User: The target is Kelch-like protein 10 from Ictaluridae.

Target sequence: MNYHSYSNQLCDTIIEVEGTHFHAHKSVLCELSPYFSALFTRWSSPGQFMYTVPGVTPNIMKSIIQYGYSQQITITQTNVKAVLEAAYYLLVEDIVHLCHQFLVKRLCPKNCTEILRLATAHSWHELRDRASLMVKQSQIYCQLRSNSRGLGDRSGRRRQTPYTLRHSSSN

Starting minibinder sequence: MALKVKRKPDADNDYTRLDLYRTRSDDGNEDNDTVTLTFFKKDDDDSFPESFTYPLSQVEFILEHRGFEII

Predicted starting complex, target first:
Amino acid sequence: MNYHSYSNQLCDTIIEVEGTHFHAHKSVLCELSPYFSALFTRWSSPGQFMYTVPGVTPNIMKSIIQYGYSQQITITQTNVKAVLEAAYYLLVEDIVHLCHQFLVKRLCPKNCTEILRLATAHSWHELRDRASLMVKQSQIYCQLRSNSRGLGDRSGRRRQTPYTLRHSSSN
Amino acid sequence: MALKVKRKPDADNDYTRLDLYRTRSDDGNEDNDTVTLTFFKKDDDDSFPESFTYPLSQVEFILEHRGFEII
């Protein structure tokens, strides 16, 4: 039998995000992600109670913390990208997986370019291949309708700068 | 100083390149510097990478988690 009596009186930490404070239990957050384990052990001072987390917004952090307690998170078309990016940032693999499943179910011509980008970034090879095919099919359809050259999709982003790591401000 | 990294030989990922860009804090305190990490999956230019910015102190841990090591 599981009993979960998590009250504010029993909380042992505060997560601070952009001025918003979330009272929580370190044990819950450590099970949620190794990011929090490192935050409380490797990146902390003795006796530290409040921890500032950059790189995520308060509303998304609230949802991620609530997932740690309830194992439930609402993923929608409007929030999936933001939830995925925050979960990836915080090393919350459970939520990354849930976002993956959501995107697999929602792949369509309207969103295939964005899904291609996300699937490539996250090594979701099957989803990437399916999205890539949809992008190419859309390009073929556009060219046939234009009856002219020149509307082909060119992913004309320059090659990423081919540098190894540089600290631009080290000097 | 520059951070040099390489992909771990047994990493369970298909990252092909990592760009690290360090941003100095306005106050000149190196402890407040951040690093923007960009992870790439292919060698050609049709990749669509995502970037993430972490405090400098967290970067080694994040890199190790993502299958890279500092050399």

Expert: All structures and effects on binding discussed here are computed by a model, not measured.

User: What does K41V+D45G+H65Y do to the binder?

Expert: This variant is predicted to bind more tightly and becomes the template for further mutations. On strand 3, K41 hydrogen-bonds to target A121 and S123, whereas V41 rests against target T120. In the helix, Y65 keeps histidine's contact with target L91, reaches P34 and hydrogen-bonds to E93. Loop position 45 makes no lasting contact either way. The nonpolar valine and larger ring may both suit their sites, but neither is tested alone.

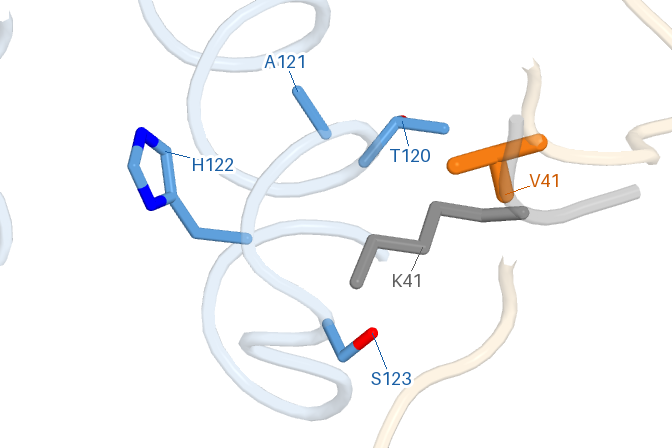
K41V near target T120, A121 and S123, with the old side chain gray, the new one orange and target residues blue. Throughout, dashed lines are the polar contacts of just the one model drawn; the text goes by what most predictions agree on, which may be fewer bonds.

User: What about D14G+F52T?

Expert: It is predicted to weaken binding, so the template stays. Loop residue D14 hydrogen-bonds to target S123 and H125, while glycine only grazes S123. On strand 4, T52 still meets target Y88 and Y89, but offers these rings less surface than phenylalanine. The binder shifts, and either loss could be responsible.

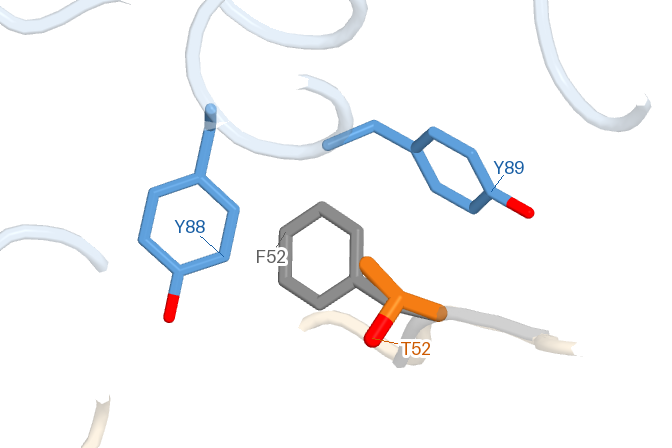
F52T beside target Y88 and Y89, with the old binder overlaid on the new pose.

User: How does D43N+Y54A+R66E fare?

Expert: By the model, it is far less likely to bind, and it is dropped. In the template, Y54 on strand 4 lies against target Y35 and Y89, while helix residue R66 hydrogen-bonds to target Y88 and forms a salt bridge with E93. The variant sits differently, with A54 brushing target L144 and E66 meeting target Y141 and R145. Removing a ring and reversing a charge probably spoil the original fit. Position 43, on strand 3, has no stable contact in either design.

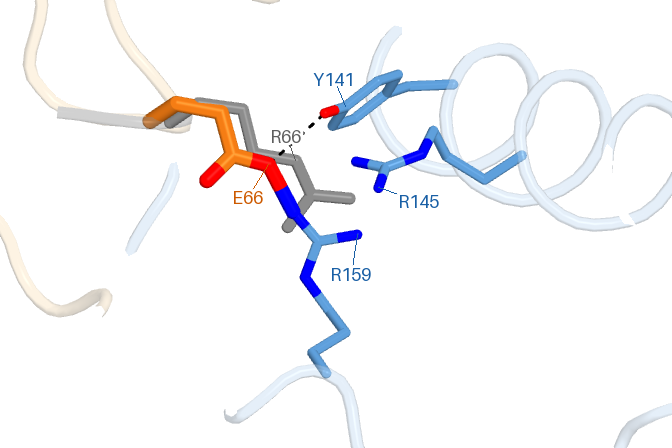
R66E with target Y141, R145 and R159, the old binder overlaid on the new pose.

User: And Y54R+Q58H+R66E?

Expert: Predicted binding is much weaker, so the template is kept. Besides Y54 and R66, this replaces helix residue Q58, which hydrogen-bonds to target Y35 and touches W43. The model cannot place the variant reliably, so its contacts are unknown. Arginine may be a poor substitute among the target's tyrosines, and E66 could repel target E93.

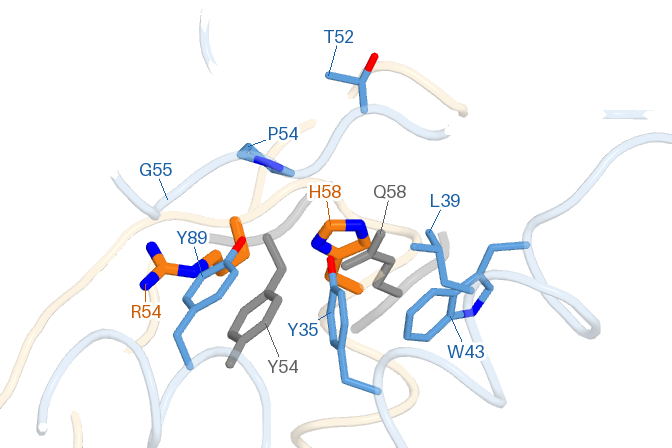
Y54R+Q58H overlaid on the template's pose, near target Y35, W43 and Y89.

User: What happens with D43N+F48D+I62P?

Expert: The model makes binding far less likely, and the variant is set aside. In the template, F48 on strand 4 leans on target R117, and I62 meets target L91. No dependable arrangement emerges for the variant. Proline may disrupt the binder's helix, and aspartate removes an aromatic surface, but their effects cannot be separated.

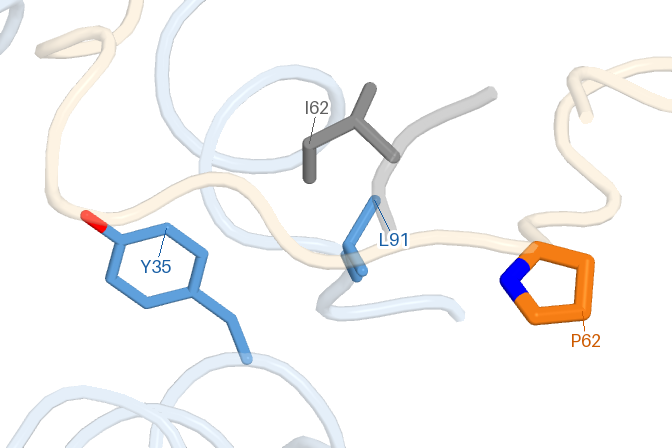
I62P overlaid on the template's pose, near target Y35 and L91.

User: What does Y65L+R66Y give?

Expert: It is predicted to bind much more weakly and is not kept. Both new side chains touch target L91, but the hydrogen bond and salt bridge to target E93 vanish, along with their predecessors' contacts with P34 and Y88. Binder E64 gains a salt bridge to target R42, which apparently cannot compensate.

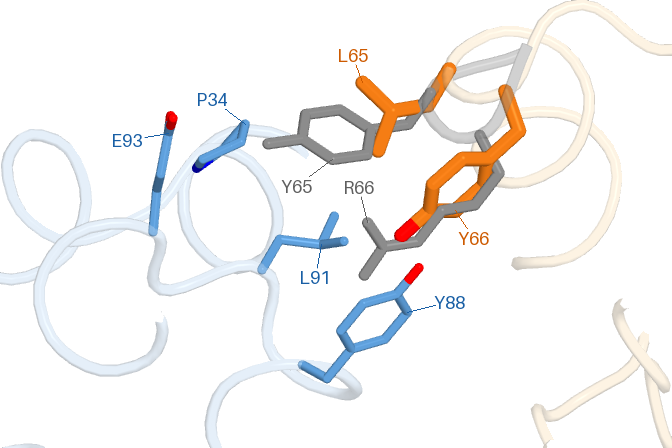
Y65L+R66Y among target P34, Y88, L91 and E93.

User: And Y65S+R66Q, at the same positions?

Expert: This pair is also predicted to weaken binding greatly, leaving the template in place. Neither new residue holds a contact, and the binder shifts. Its F61 and I62 leave target L91, and its F48 leaves target R117. The shorter, neutral side chains seem unable to anchor this end of the helix.

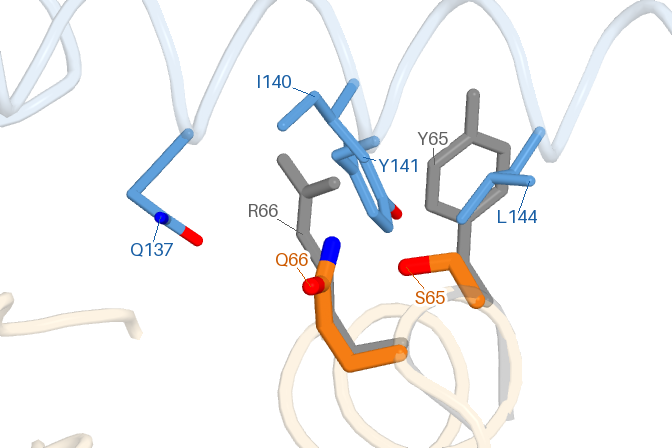
Y65S+R66Q with target Q137, I140, Y141 and L144, the old binder overlaid on the new pose.

User: How about T53L+Y54V+Y65K?

Expert: It is far less likely to bind, by the model, and is discarded. The template's T53 and Y54 both hydrogen-bond to target Y89, T53 through its backbone, while Y65 covers target P34 and L91. The variant's placement is too uncertain to read contacts from, though losing both tyrosine rings is a plausible cause.

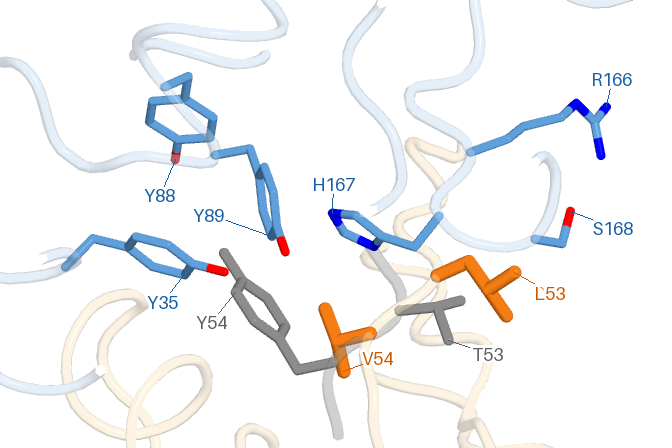
T53L+Y54V with target Y35, Y88, Y89 and R166 to S168.

User: What does S47E+E50L do?

Expert: It is predicted to strengthen binding and becomes the new template. Both positions lie on strand 4, but 47 has no lasting target contact before or after. E50 touches target A121 and sits close to the like-charged target E85. L50 keeps the A121 contact and adds target Y88 and H122, while binder V41 also reaches A121. Replacing charge repulsion with nonpolar packing is the likely benefit, although E50L is not tested alone.

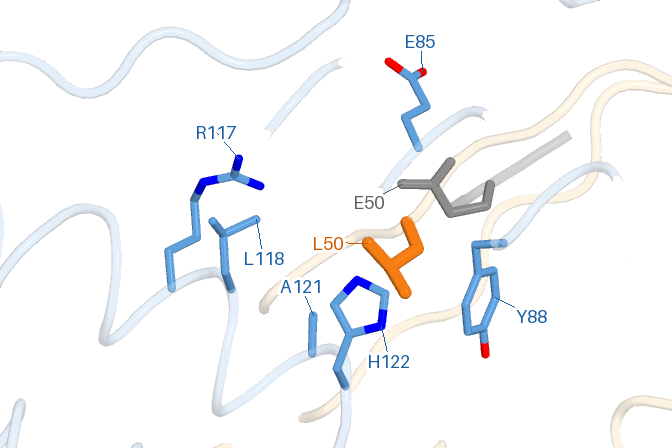
E50L among target E85, Y88, A121 and H122.

User: What about D14T+D19Y+R22Y?

Expert: This variant is predicted to bind more weakly than the new template and is dropped. T14 still hydrogen-bonds to target S123 and gains a bond to the backbone of T120, but loses aspartate's contacts with target H125. Binder L50 also loses target H122. Positions 19 and 22, on strand 2, stay off the interface, so the loop change is the likelier cause.

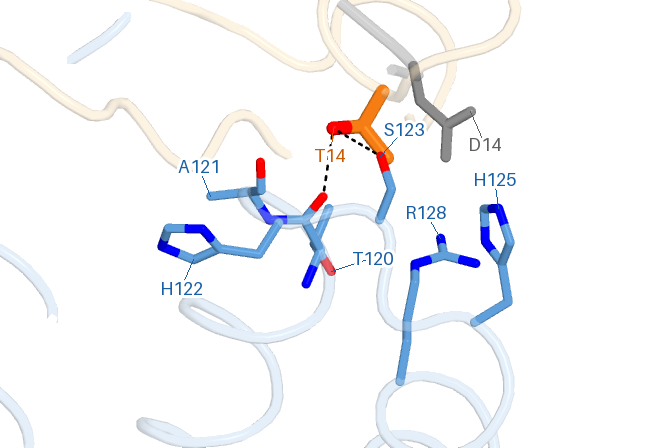
D14T near target T120, S123 and H125.

User: How does F48Y+S51T compare?

Expert: Predicted binding is about the same, so the template stands. Y48 retains phenylalanine's contacts with target R117 and T120 and adds A121, suggesting that either ring fits. Further along strand 4, S51 only skims target E85, and threonine loses that marginal contact.

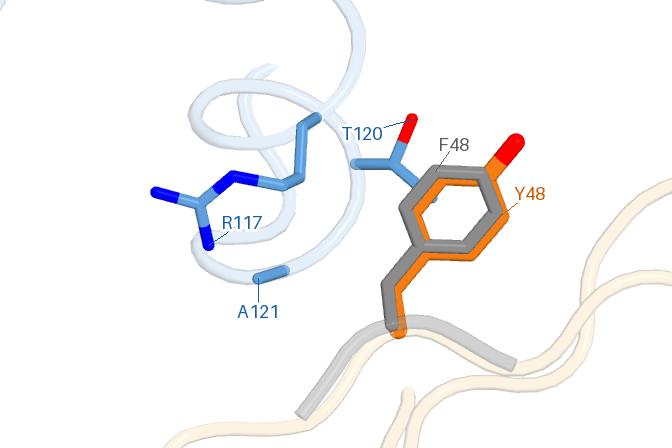
F48Y beside target R117, T120 and A121.

User: And F48Y+Q58E?

Expert: By the model, it is about as likely to bind, and neither mutation is retained. Y48 again adds target A121. E58 reproduces glutamine's hydrogen bond to target Y35 and its packing with Y35 and W43, probably because the two residues have similar shapes and both accept hydrogen bonds.

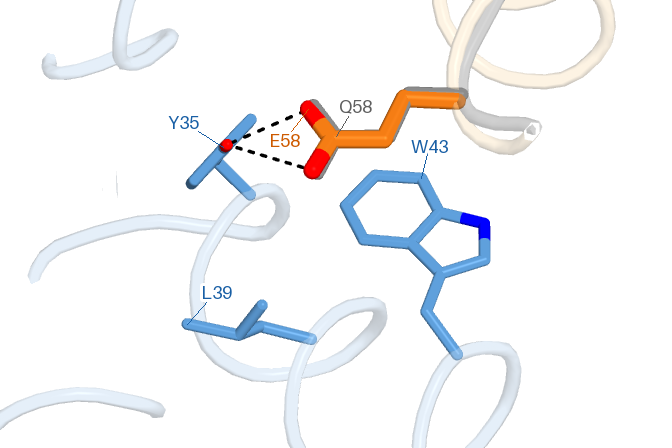
Q58E beside target Y35, L39 and W43.

User: What does M1G+Q58E give?

Expert: Predicted binding is essentially unchanged, and so the template stays. The binder's first residue makes no lasting contact as methionine or glycine, and E58 again preserves the interactions with target Y35 and W43.

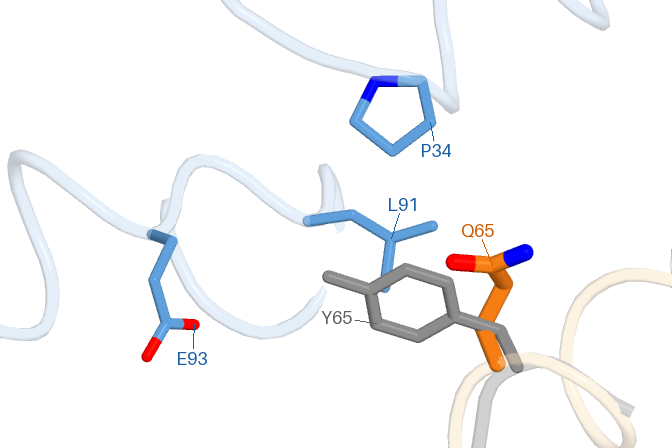
Y65Q near target P34, L91 and E93.

User: That description follows Q58 again, but what of M1Q+Y21R+Y65Q, which comes before M1G+Q58E in the order of variants?

Expert: It is predicted to bind about as tightly as the same template and is not adopted. Binder positions 1 and 21 remain off the interface. Q65 keeps target L91 but loses tyrosine's contacts with P34 and E93. Meanwhile, binder I62 gains target Y35, and binder F61 loses target L91. Y65 thus appears replaceable here, hinting that R66 matters more in the earlier paired mutations.

User: And where does the mutated helix residue sit in the following variant, M1G+Q58E?

Expert: With predicted binding unchanged, E58 lies against target Y35 and W43 and hydrogen-bonds to Y35, just as glutamine does.

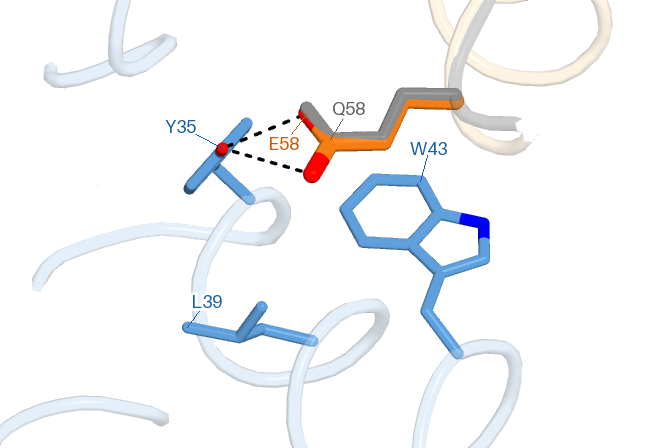
Q58E with target Y35, L39 and W43.

User: What about D26P+Q58E?

Expert: It is predicted neither to strengthen nor to weaken binding, so it is not carried forward. Position 26 lies in a binder loop with no stable target contact, where proline seems tolerated. E58 keeps glutamine's contacts as before.

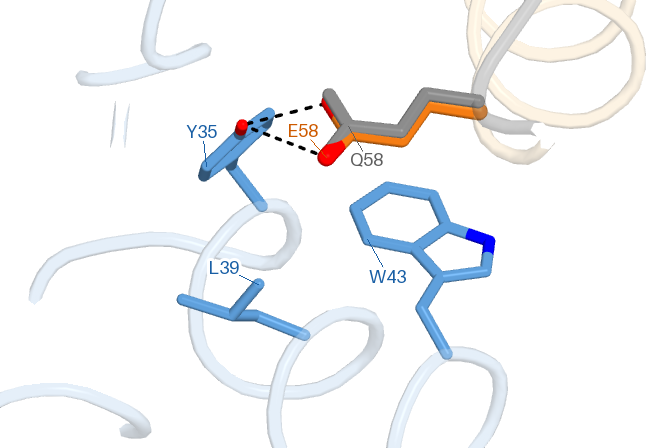
Q58E near target Y35, L39 and W43.

User: How does A2K+V41A fare?

Expert: The model finds binding about equally likely, and the template remains. A41 keeps target T120 but loses A121, and position 2 stays off the interface. Binder D43 gains contact with target R128, while binder D14 loses a hydrogen bond to target S123. A smaller side chain at 41 appears acceptable.

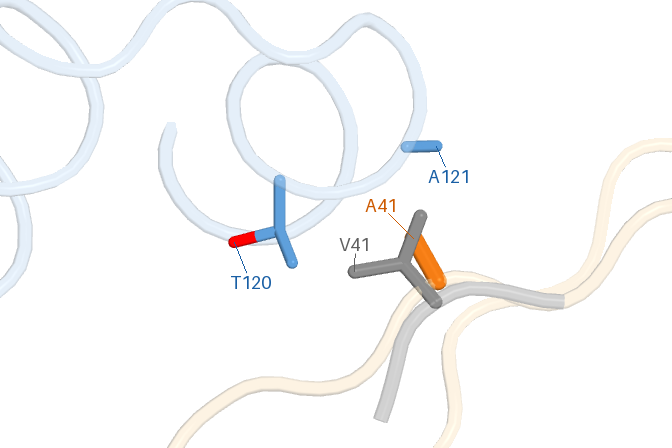
V41A beside target T120 and A121.

User: And L3S+V41L+T53F?

Expert: It is predicted to bind far more weakly and is rejected. L41 touches target T120 but not A121, F53 keeps the backbone hydrogen bond to target Y89, and position 3 stays uninvolved. However, the binder shifts: its Y15 trades target Y88 for the backbone of A121, its D14 loses a backbone bond to target S123, and its D43 leaves target T120. Added bulk at 41 or 53 may cause this, but the contacts do not settle which.

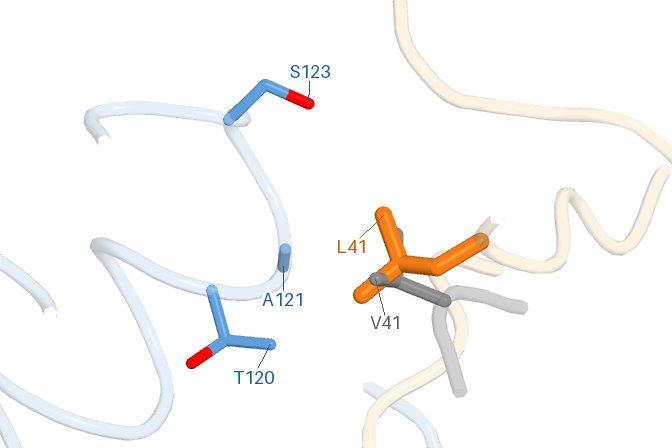
V41L near target T120, A121 and S123.

User: Which design is best overall?

Expert: The template carrying K41V+D45G+S47E+E50L+H65Y, which is predicted to bind far more tightly than the start, with a confidently modelled interface.

Final sequence: MALKVKRKPDADNDYTRLDLYRTRSDDGNEDNDTVTLTFFVKDDGDEFPLSFTYPLSQVEFILEYRGFEII

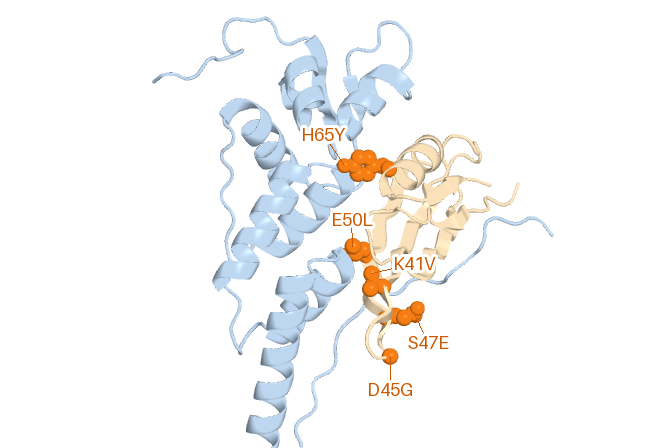
The final complex, with the target pale blue, the binder pale orange and side chains that differ from the start as orange spheres.

User: What does this target want from a binder?

Expert: The predictions favor an aromatic and nonpolar strand 4: F52 and Y54 against the target's tyrosines Y35, Y88 and Y89, phenylalanine or tyrosine at 48 against target R117, and leucine rather than an acid at 50, near target E85.

In the helix, they favor glutamine or glutamate at 58 for target Y35, nonpolar F61 and I62 around target L91, and R66 linking target Y88 and E93. Position 65 accepts tyrosine or glutamine. Elsewhere, they favor D14 beside target S123 and H125, and a small nonpolar residue at 41.

They argue most consistently against replacing Y54 or R66. Proline in the helix, an acid at 48 and added bulk at 41 or 53 also look risky, though each appears only alongside other mutations.